Student: The target is an AMP-binding enzyme C-terminal domain-containing protein from Acidobacteriota.

Target sequence: MATGDKFFCDSEGYYHYCGRADDMLKVAGMWVSPMEVENALLGHPYIAEAAVVGATDERGLSYSVAHVVLRGNAQGSEKLAAEICEHVKARLVSYKVPREVRFCAELPKTVTGKIQRFKLRGA

Starting antibody Fv: VH: EVQLVQSGAEVKKPGASVKVSCEASGYTFAKYGINWVRQATGQGPEWMGWMILKYEVIGYAQKFQGRVTLTGDTSISTAYMELSSLRSEDTAVYYCAREFPRRGYGNDLYFDLWGRGTLVTVSS VL: DIVMTQSPSILSASVGDRVTITCRASQTVKNYLAWYQQKPAEAPKLLIYKASSLYSGVPSRFSGSGSGTEFTLTISSLQPDDFGIYYCQQLYSSSINFGQGTKVEIK

A model of the two together, with the target as the first chain:
Amino acid sequence: MATGDKFFCDSEGYYHYCGRADDMLKVAGMWVSPMEVENALLGHPYIAEAAVVGATDERGLSYSVAHVVLRGNAQGSEKLAAEICEHVKARLVSYKVPREVRFCAELPKTVTGKIQRFKLRGA
Amino acid sequence: EVQLVQSGAEVKKPGASVKVSCEASGYTFAKYGINWVRQATGQGPEWMGWMILKYEVIGYAQKFQGRVTLTGDTSISTAYMELSSLRSEDTAVYYCAREFPRRGYGNDLYFDLWGRGTLVTVSS
Amino acid sequence: DIVMTQSPSILSASVGDRVTITCRASQTVKNYLAWYQQKPAEAPKLLIYKASSLYSGVPSRFSGSGSGTEFTLTISSLQPDDFGIYYCQQLYSSSINFGQGTKVEIK
């Protein structure tokens, strides 16, 4: 079994994969799945890739940051960032909406193509 | 009527620049992406870049980065593509095309409305 | 960039024939693939989007299928008006790439 993976056994004896515990975010006392938010972001017509990570402000409060690669080699804007947040707000409950959207030319990846979210933390 | 009207054919010398216009009518110009695609004789289409003025977003294909500049003027619903440092291999028909997102989720970067094209000929 | 390779380059067929054109992507594009028809001296016209969805006003003899890296455009019964060049286009990645084209000639 993979180290760090979480499972639970339901009442019928089936094991369910819950994802990695170290990938979950806690924002305003509420758990946020980066994957759920990333899927909502990827539903946006101008987003090619997305990664959601946690951050901490100067007061020690946790918040979420969306790192986004746009289609068409575009550079982002404050107007587009606001529109992306409205896109997520229309689909998810408010505490799951990223506090910040950052536009990137590329996301860091492993040799197998997996996004390395730990390289985005603390940015 | 929904349409894209492009400027007329151009003949240029190597090293010059060309600016092609694309005037939109019949829809809200600034809300949708305008793409620029060129096609040399006997070749497939080649995407050059896109913009969407409402969100102040512009993107360029890597091949054209540094030579192409996209601009627009929402007051006259017109997009412009300027290509600099022209070479003979830049001879092509240049199209503007609107992307029109389908209602719903997903990537809807399909070009459903095209201008008639602008022939740009680069010759000595 | 994702390389989009079409086959055949040229296809000669008779009115009424079933015609199939293929498009292969150098890496996955999921279902973000479109098909266009281009007649001489005209701009391309959209036929199929999202690999298999028929664009409004396109005759039902056109259909698309596939996902990932391999896609097909099928014309179930070729009509005289269907001659021209067909292009596939991927819109999954941050680049946008077209195939080199397939010319359909009517015998």
């Amino acid at each position: 079994m993979a180290t760090g993976d979480k499972f639970f056994c339901d009442s019928e004896g089936y094991y369910h994969y819950c994802g990695r515990a170290d990938d979950m975010l806690k924002v305003a006392g509420m758990w946020v799945s980066p994957m759920e938010v990333e899927n909502a972001l990827l539903g946006h017509p101008y987003i090619a890739e997305a990664a959601v990570v946690g951050a901490t402000d100067e007061r020690g409060l946790s918040y979420s940051v969306a790192h986004v690669v746009l289609r068409g080699n575009a550079q982002g804007s404050e107007k587009l960032a606001a529109e992306i947040c409205e896109h997520v707000k229309a689909r998810l409950v408010s505490y799951k909406v990223p506090r910040e959207v950052r536009f990137c030319a590329e996301l860091p990846k492993t040799v197998t193509g997996k996004i390395q979210r730990f390289k985005l933390r603390g940015a | 009527e929904v349409q894209l009207v492009q400027s007329g054919a151009e003949v240029k010398k190597p090293g010059a620049s060309v600016k092609v216009s694309c005037e939109a009518s019949g829809y809200t110009f600034a809300k949708y992406g305008i793409n620029w695609v060129r096609q040399a004789t006997g070749q497939g289409p080649e995407w050059m870049g896109w913009m969407i003025l409402k969100y102040e977003v512009i993107g360029y294909a890597q091949k054209f980065q540094g030579r192409v500049t996209l601009t627009g003027d929402t007051s006259i619903s017109t997009a412009y593509m300027e290509l600099s440092s022209l070479r003979s291999e830049d001879t092509a028909v240049y199209y503007c095309a609107r992307e029109f997102p389908r209602r719903g989720y997903g990537n809807d970067l399909y070009f459903d409305l095209w201008g008639r094209g602008t022939l740009v000929t680069v010759s000595s | 960039d994702i390389v989009m390779t079409q086959s055949p380059s040229i296809l000669s067929a008779s009115v009424g024939d079933r015609v199939t054109i293929t498009c292969r992507a150098s890496q996955t594009v999921k279902n973000y693939l479109a098909w266009y028809q281009q007649k001489p001296a005209e701009a391309p016209k959209l036929l199929i989007y999202k690999a298999s969805s028929l664009y409004s006003g396109v005759p039902s003899r056109f259909s698309g299928s596939g996902s990932g890296t391999e896609f097909t455009l099928t014309i179930s019964s070729l009509q005289p008006d269907d001659f021209g060049i067909y292009y596939c286009q991927q819109l999954y990645s941050s680049s946008i790439n077209f195939g080199q084209g397939t010319k359909v000639e009517i015998k």

All structures and binding effects here are predicted, not measured.

Numbering each chain sequentially, with H: for heavy, L: for light and no prefix for the target, what does H:L109P do?

Tutor: It is predicted to impair binding. H:L109, in CDR-H3, rests against target R71, whereas the proline mutant has no reliably placed complex. Proline may distort the loop, but its contacts cannot be read.

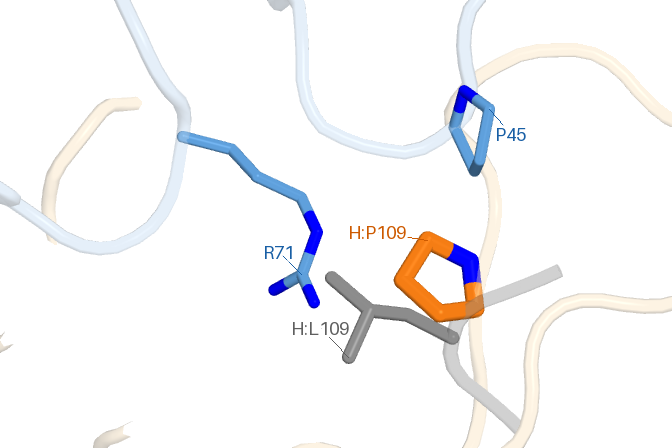
H:L109P near P45 and R71, with the old side chain gray, the new one orange and target residues blue. Throughout, dashed lines are the polar contacts of just the one model drawn; the text counts only contacts that most of the models share.

Student: What about H:Y55P, in CDR-H2?

Tutor: Predicted affinity decreases. The tyrosine lies against Y46 and the helix residues L80 and E83, while its backbone hydrogen-bonds to S77. With proline the binding geometry is uncertain; losing the broad ring and constraining the backbone could both matter.

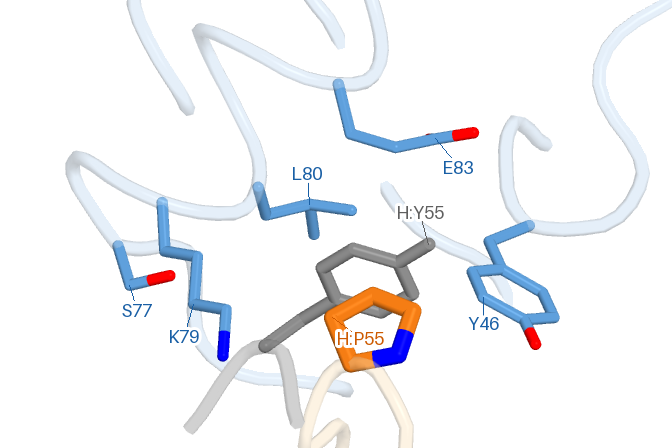
H:Y55P with Y46, S77, K79, L80 and E83.

Student: And L:I96F, in CDR-L3?

Tutor: It scores far above the starting design and becomes the current lead. Isoleucine makes no consistent target contact, but phenylalanine reaches R71 and G72. A flat ring plausibly suits this loop, where glycine leaves the backbone accessible. L:Y32 also gains a hydrogen bond to R71, though H:Y55 loses contact with Y46.

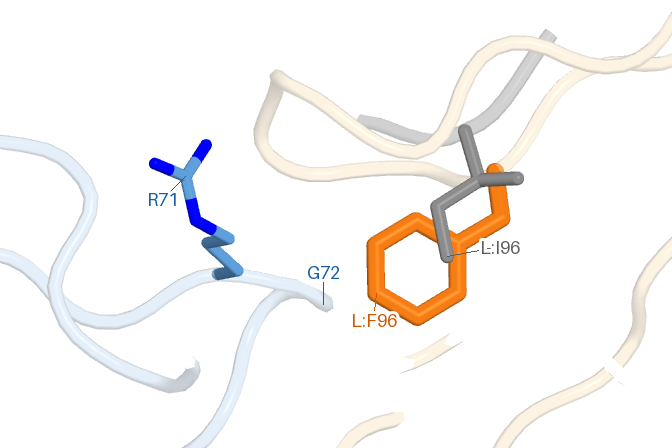
L:I96F with R71 and G72.

Student: How does H:W50T with L:Y32D compare?

Tutor: It ranks far lower than the current lead. H:W50, in CDR-H2, spans Y46, G72 and A74 and hydrogen-bonds to the G72 backbone; threonine only grazes G72. In CDR-L1, aspartate replaces the tyrosine's packing and hydrogen bond with a salt bridge to R71. Losing the large indole is a plausible cause, but the mutations are not separated.

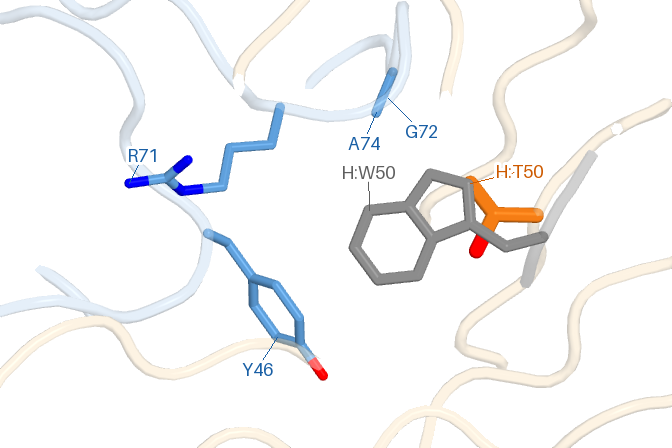
H:W50T with Y46, R71, G72 and A74.

Student: What happens with H:I52N and H:E99L?

Tutor: Predicted affinity increases, and both are carried forward. In CDR-H2, asparagine keeps isoleucine's contact with Y46 and adds a hydrogen bond, as an amide can beside a tyrosine. H:99, in CDR-H3, only brushes Y46 before and after. Elsewhere, the H:G104 backbone gains a hydrogen bond to R91 and H:L109 loses contact with Y46. Neither mutation can take sole credit.

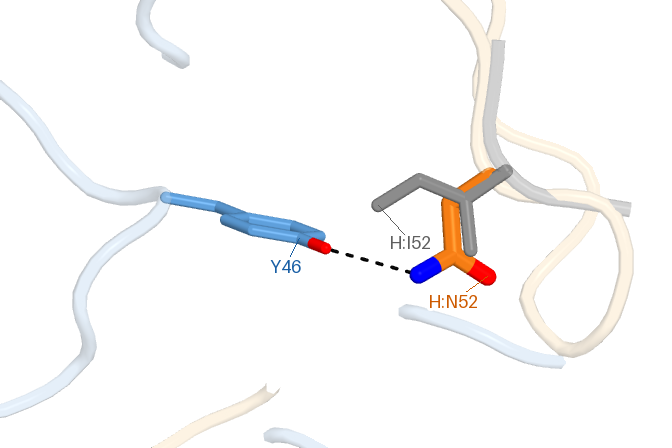
H:I52N with Y46.

Student: And H:Y55R with H:G59A, both in CDR-H2?

Tutor: The pair is predicted to impair binding greatly. Arginine keeps the backbone bond to S77, touches Y46 and forms a salt bridge with E83, but gives up L80. Alanine presses against A74, which glycine only skims. Meanwhile H:W50 loses its hold on G72 and H:Y60 its backbone bond to N73. Those losses seem to outweigh the additions, including a bond from the L:L91 backbone to R71.

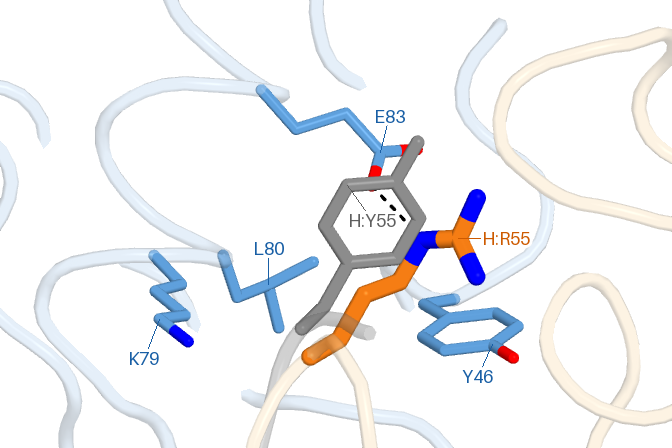
H:Y55R with Y46, K79, L80 and E83.

Student: What does H:I58A do?

Tutor: It scores far below the current lead. Both residues make the same backbone-to-backbone hydrogen bond with Q75, so the contacts do not explain this. The larger side chain may support CDR-H2 from within the antibody.

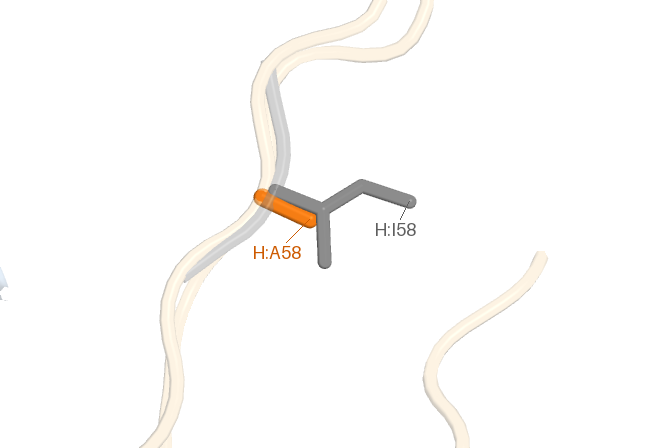
H:I58A, with no target residue near enough to draw.

Student: How about H:Y105G with L:F96I?

Tutor: Predicted affinity decreases sharply. In CDR-H3, a faint tyrosine contact with R91 gives way to faint glycine contacts with G43 and P45. Isoleucine at L:96 reaches G72 but loses R71, although the L:L91 backbone bonds to that arginine. The drop fits the earlier benefit of phenylalanine, but glycine may contribute too.

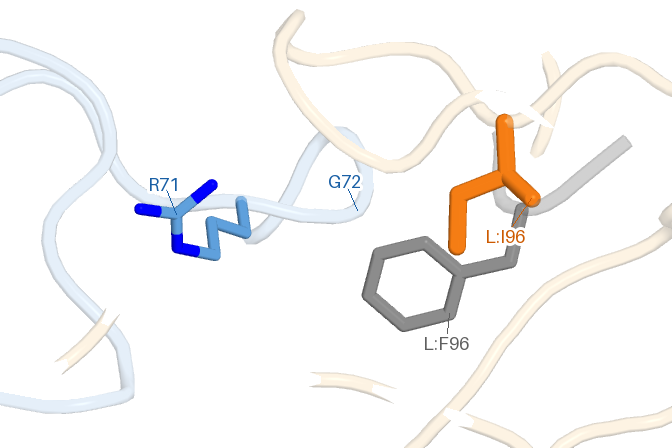
L:F96I with R71 and G72.

Student: And H:G106D with L:F96I?

Tutor: This mutant also ranks far lower. H:G106, in CDR-H3, skims L42 through P45, aspartate skims only G43, and L:I96 has no lasting target contact. The pose shifts: H:W50 moves from G72 to R71, H:Y60 bonds to the G72 backbone, and H:I58 loses Q75. The ring at L:96 may help hold this loop in register, though aspartate could also disturb it.

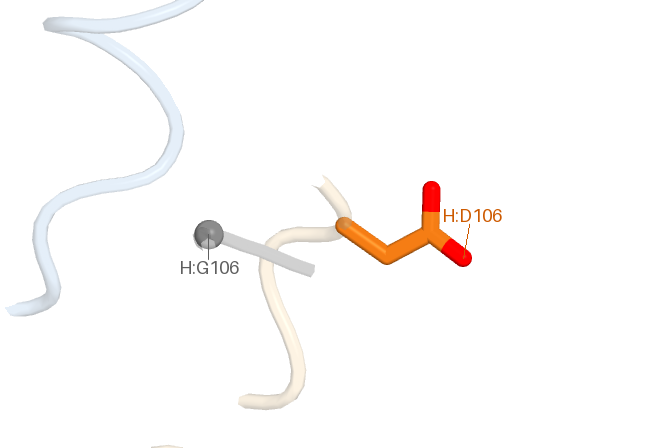
H:G106D, with the old binder laid onto the new pose and no target residue near enough to draw.

Student: What about H:R103P and H:Y105M, in CDR-H3?

Tutor: Together they are predicted to improve binding, and both join the current lead. Arginine only grazes P45 and E83, while proline nestles against H44, Y46 and E83. Methionine trades a light touch on R91 for light touches on G43 and P45. H:V57 now meets Y46, and H:N107 contacts G43 and hydrogen-bonds to the L42 backbone, though H:G104 loses its bond to R91. Proline may set the loop in a better-fitting shape, but its share is not isolated.

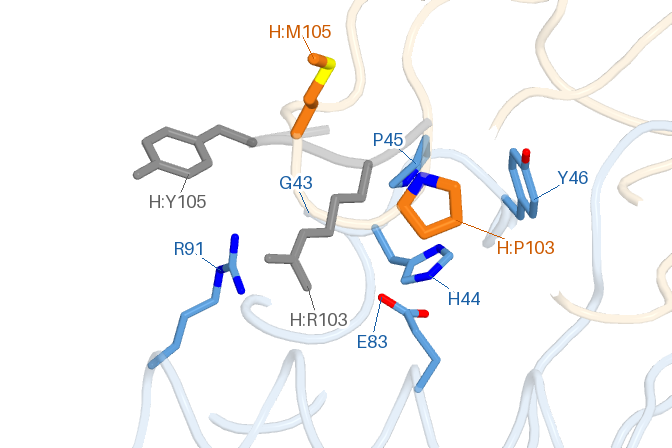
H:R103P and H:Y105M with G43, H44, P45, Y46, E83 and R91.

Student: How does H:G106F with L:Y92E fare?

Tutor: It ranks about level, so the current lead stays. Phenylalanine brushes R91 instead of G43 and P45, and H:N107 loses contact with G43. In CDR-L3, glutamate keeps the backbone bond to R71 and adds a salt bridge. The cost of shedding water may offset that charge pair, or the mutations may cancel.

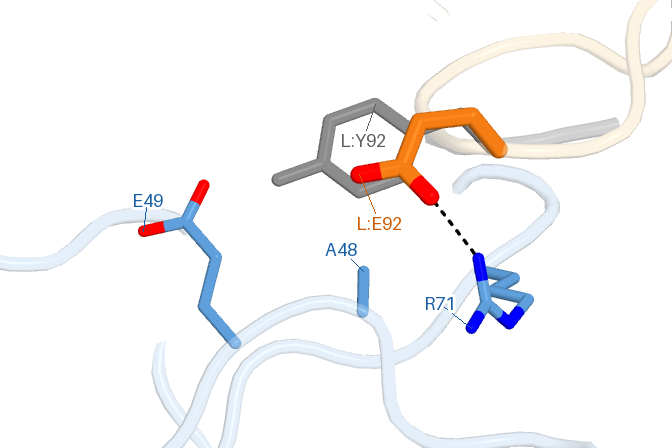
L:Y92E with A48, E49 and R71.

Student: And H:I58L with H:N107R?

Tutor: Predicted affinity is essentially unchanged, and neither is kept. Leucine preserves the backbone bond with Q75; arginine, like asparagine, bonds to the L42 backbone and contacts G43. Given the alanine result, H:58 seems to need hydrophobic bulk, while either polar donor appears to serve at H:107.

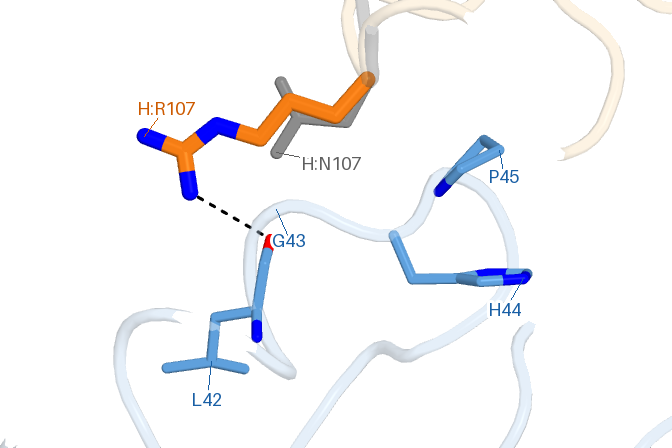
H:N107R with L42, G43, H44 and P45.

Student: What of H:Y55F with L:S94A?

Tutor: It scores about the same and is not adopted. Phenylalanine retains the L80 and E83 contacts and the backbone bond to S77, suggesting that the ring matters more than the hydroxyl. In CDR-L3, alanine keeps the backbone bond with G72 but drops the one with N73, at no evident net cost.

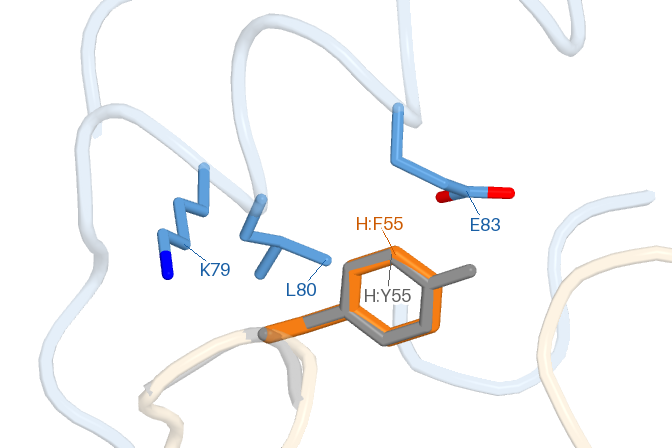
H:Y55F with K79, L80 and E83.

Student: What do H:P101R and H:L109V do in CDR-H3?

Tutor: Predicted affinity decreases. Arginine keeps proline's contact with P45 and adds a salt bridge to E83, while the shorter valine keeps P45 but loses R71. Y46 loses both its hydrogen bond to the H:G33 backbone and its contact with H:V57. Altered loop shape or reduced reach could be responsible.

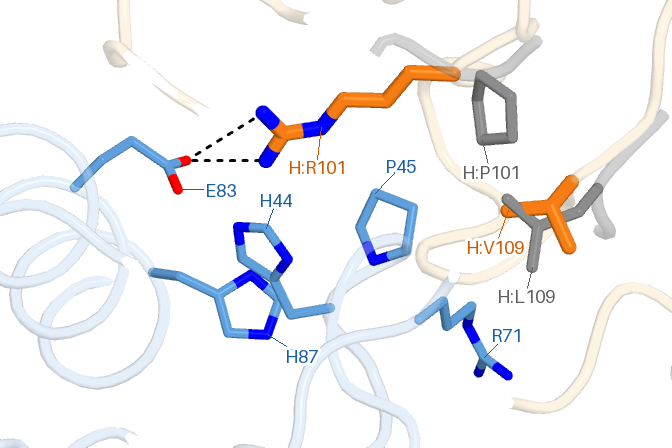
H:P101R and H:L109V with H44, P45, R71, E83 and H87.

Student: And H:P101V with H:L109Y?

Tutor: The mutant ranks far lower. Both residues keep the old contacts and add Y46, which H:Y55 also touches. Yet Y46 loses the H:G33 bond and its packing with H:N52 and H:V57. The newcomers may disrupt its fit, so touching Y46 is evidently not enough.

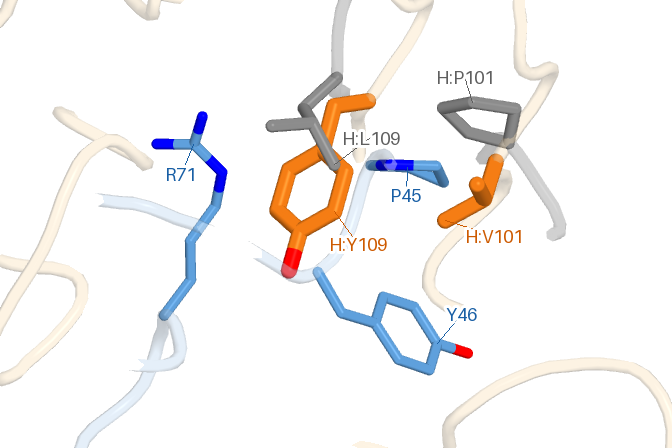
H:L109Y and H:P101V with P45, Y46 and R71.

Student: How about H:R102W, also in CDR-H3?

Tutor: Predicted binding hardly changes, and the current lead stands. Both side chains only skim P45 and Y46. The H:G33 and H:V57 contacts with Y46 vanish here too, so their loss alone probably does not explain the previous two drops.

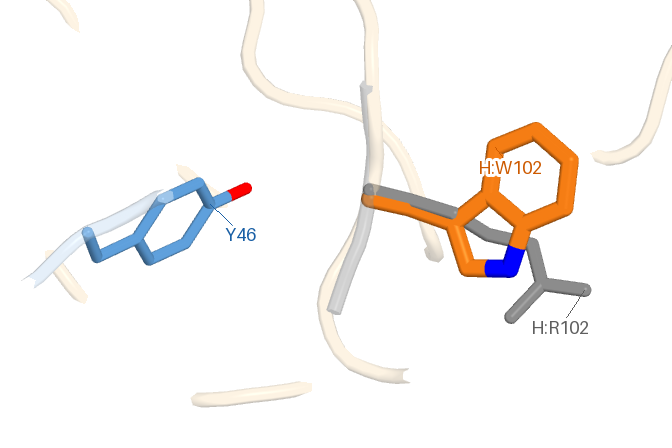
H:R102W with Y46.

Student: And L:Y32K?

Tutor: It scores about level and is not kept. Tyrosine lies against R71 and hydrogen-bonds to it, whereas lysine puts a like charge nearby. The contacts do not explain this tolerance, though a flexible lysine might turn toward water. It hints that H:W50T caused much of the drop seen alongside L:Y32D.

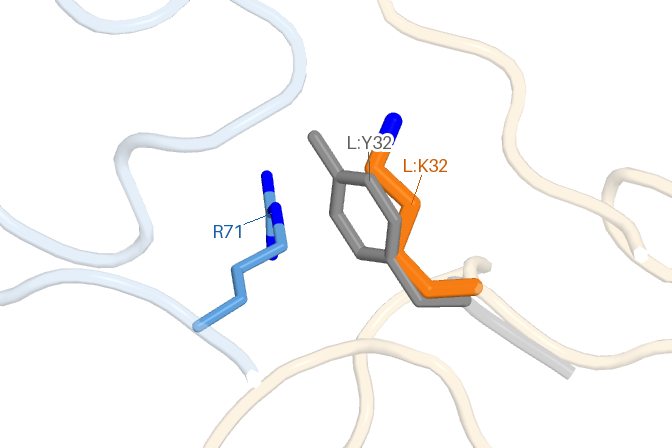
L:Y32K with R71.

Student: Which design is best overall?

Tutor: The one carrying L:I96F, H:I52N, H:E99L, H:R103P and H:Y105M. It ranks far higher than the start, with a confidently predicted interface.

Final sequence: VH: EVQLVQSGAEVKKPGASVKVSCEASGYTFAKYGINWVRQATGQGPEWMGWMNLKYEVIGYAQKFQGRVTLTGDTSISTAYMELSSLRSEDTAVYYCARLFPRPGMGNDLYFDLWGRGTLVTVSS VL: DIVMTQSPSILSASVGDRVTITCRASQTVKNYLAWYQQKPAEAPKLLIYKASSLYSGVPSRFSGSGSGTEFTLTISSLQPDDFGIYYCQQLYSSSFNFGQGTKVEIK

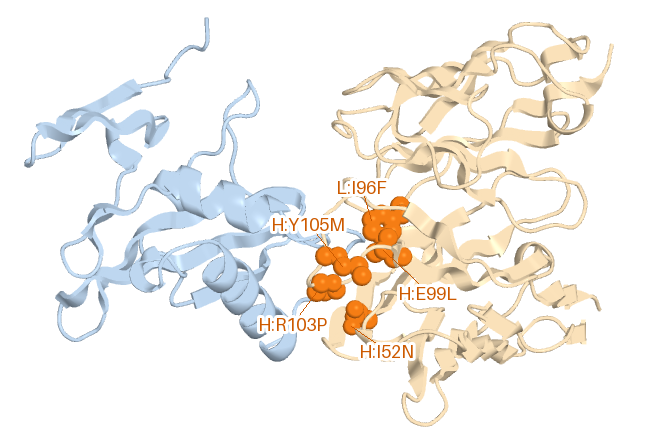
The final complex, with the target pale blue, the binder pale orange and side chains that differ from the start as orange spheres.

Student: What does this target want from a binder?

Tutor: The predictions favor aromatic rings against the loop from R71 to Q75: phenylalanine at L:96, the clearest single gain, and probably tryptophan at H:50, with framework H:W47 alongside. Backbone hydrogen bonds from H:58, H:60, L:92 and L:94 line that loop, and H:58 also appears to need a bulky aliphatic side chain.

Around P45 and Y46, they favor asparagine at H:52, prolines at H:101 and H:103, and leucine at H:109, though that evidence comes mostly from paired mutations. A polar donor at H:107 meets the L42 backbone. The helix bearing L80 and E83 suits an aromatic ring at H:55, beside the salt bridge from H:E56 to K79.

They disfavor proline at H:55 or H:109, shrinking H:58 or L:96, and probably shrinking H:50. Trading close packing for charge also looks unpromising: no mutant with a new salt bridge to R71 or E83 ranks higher than the lead it comes from.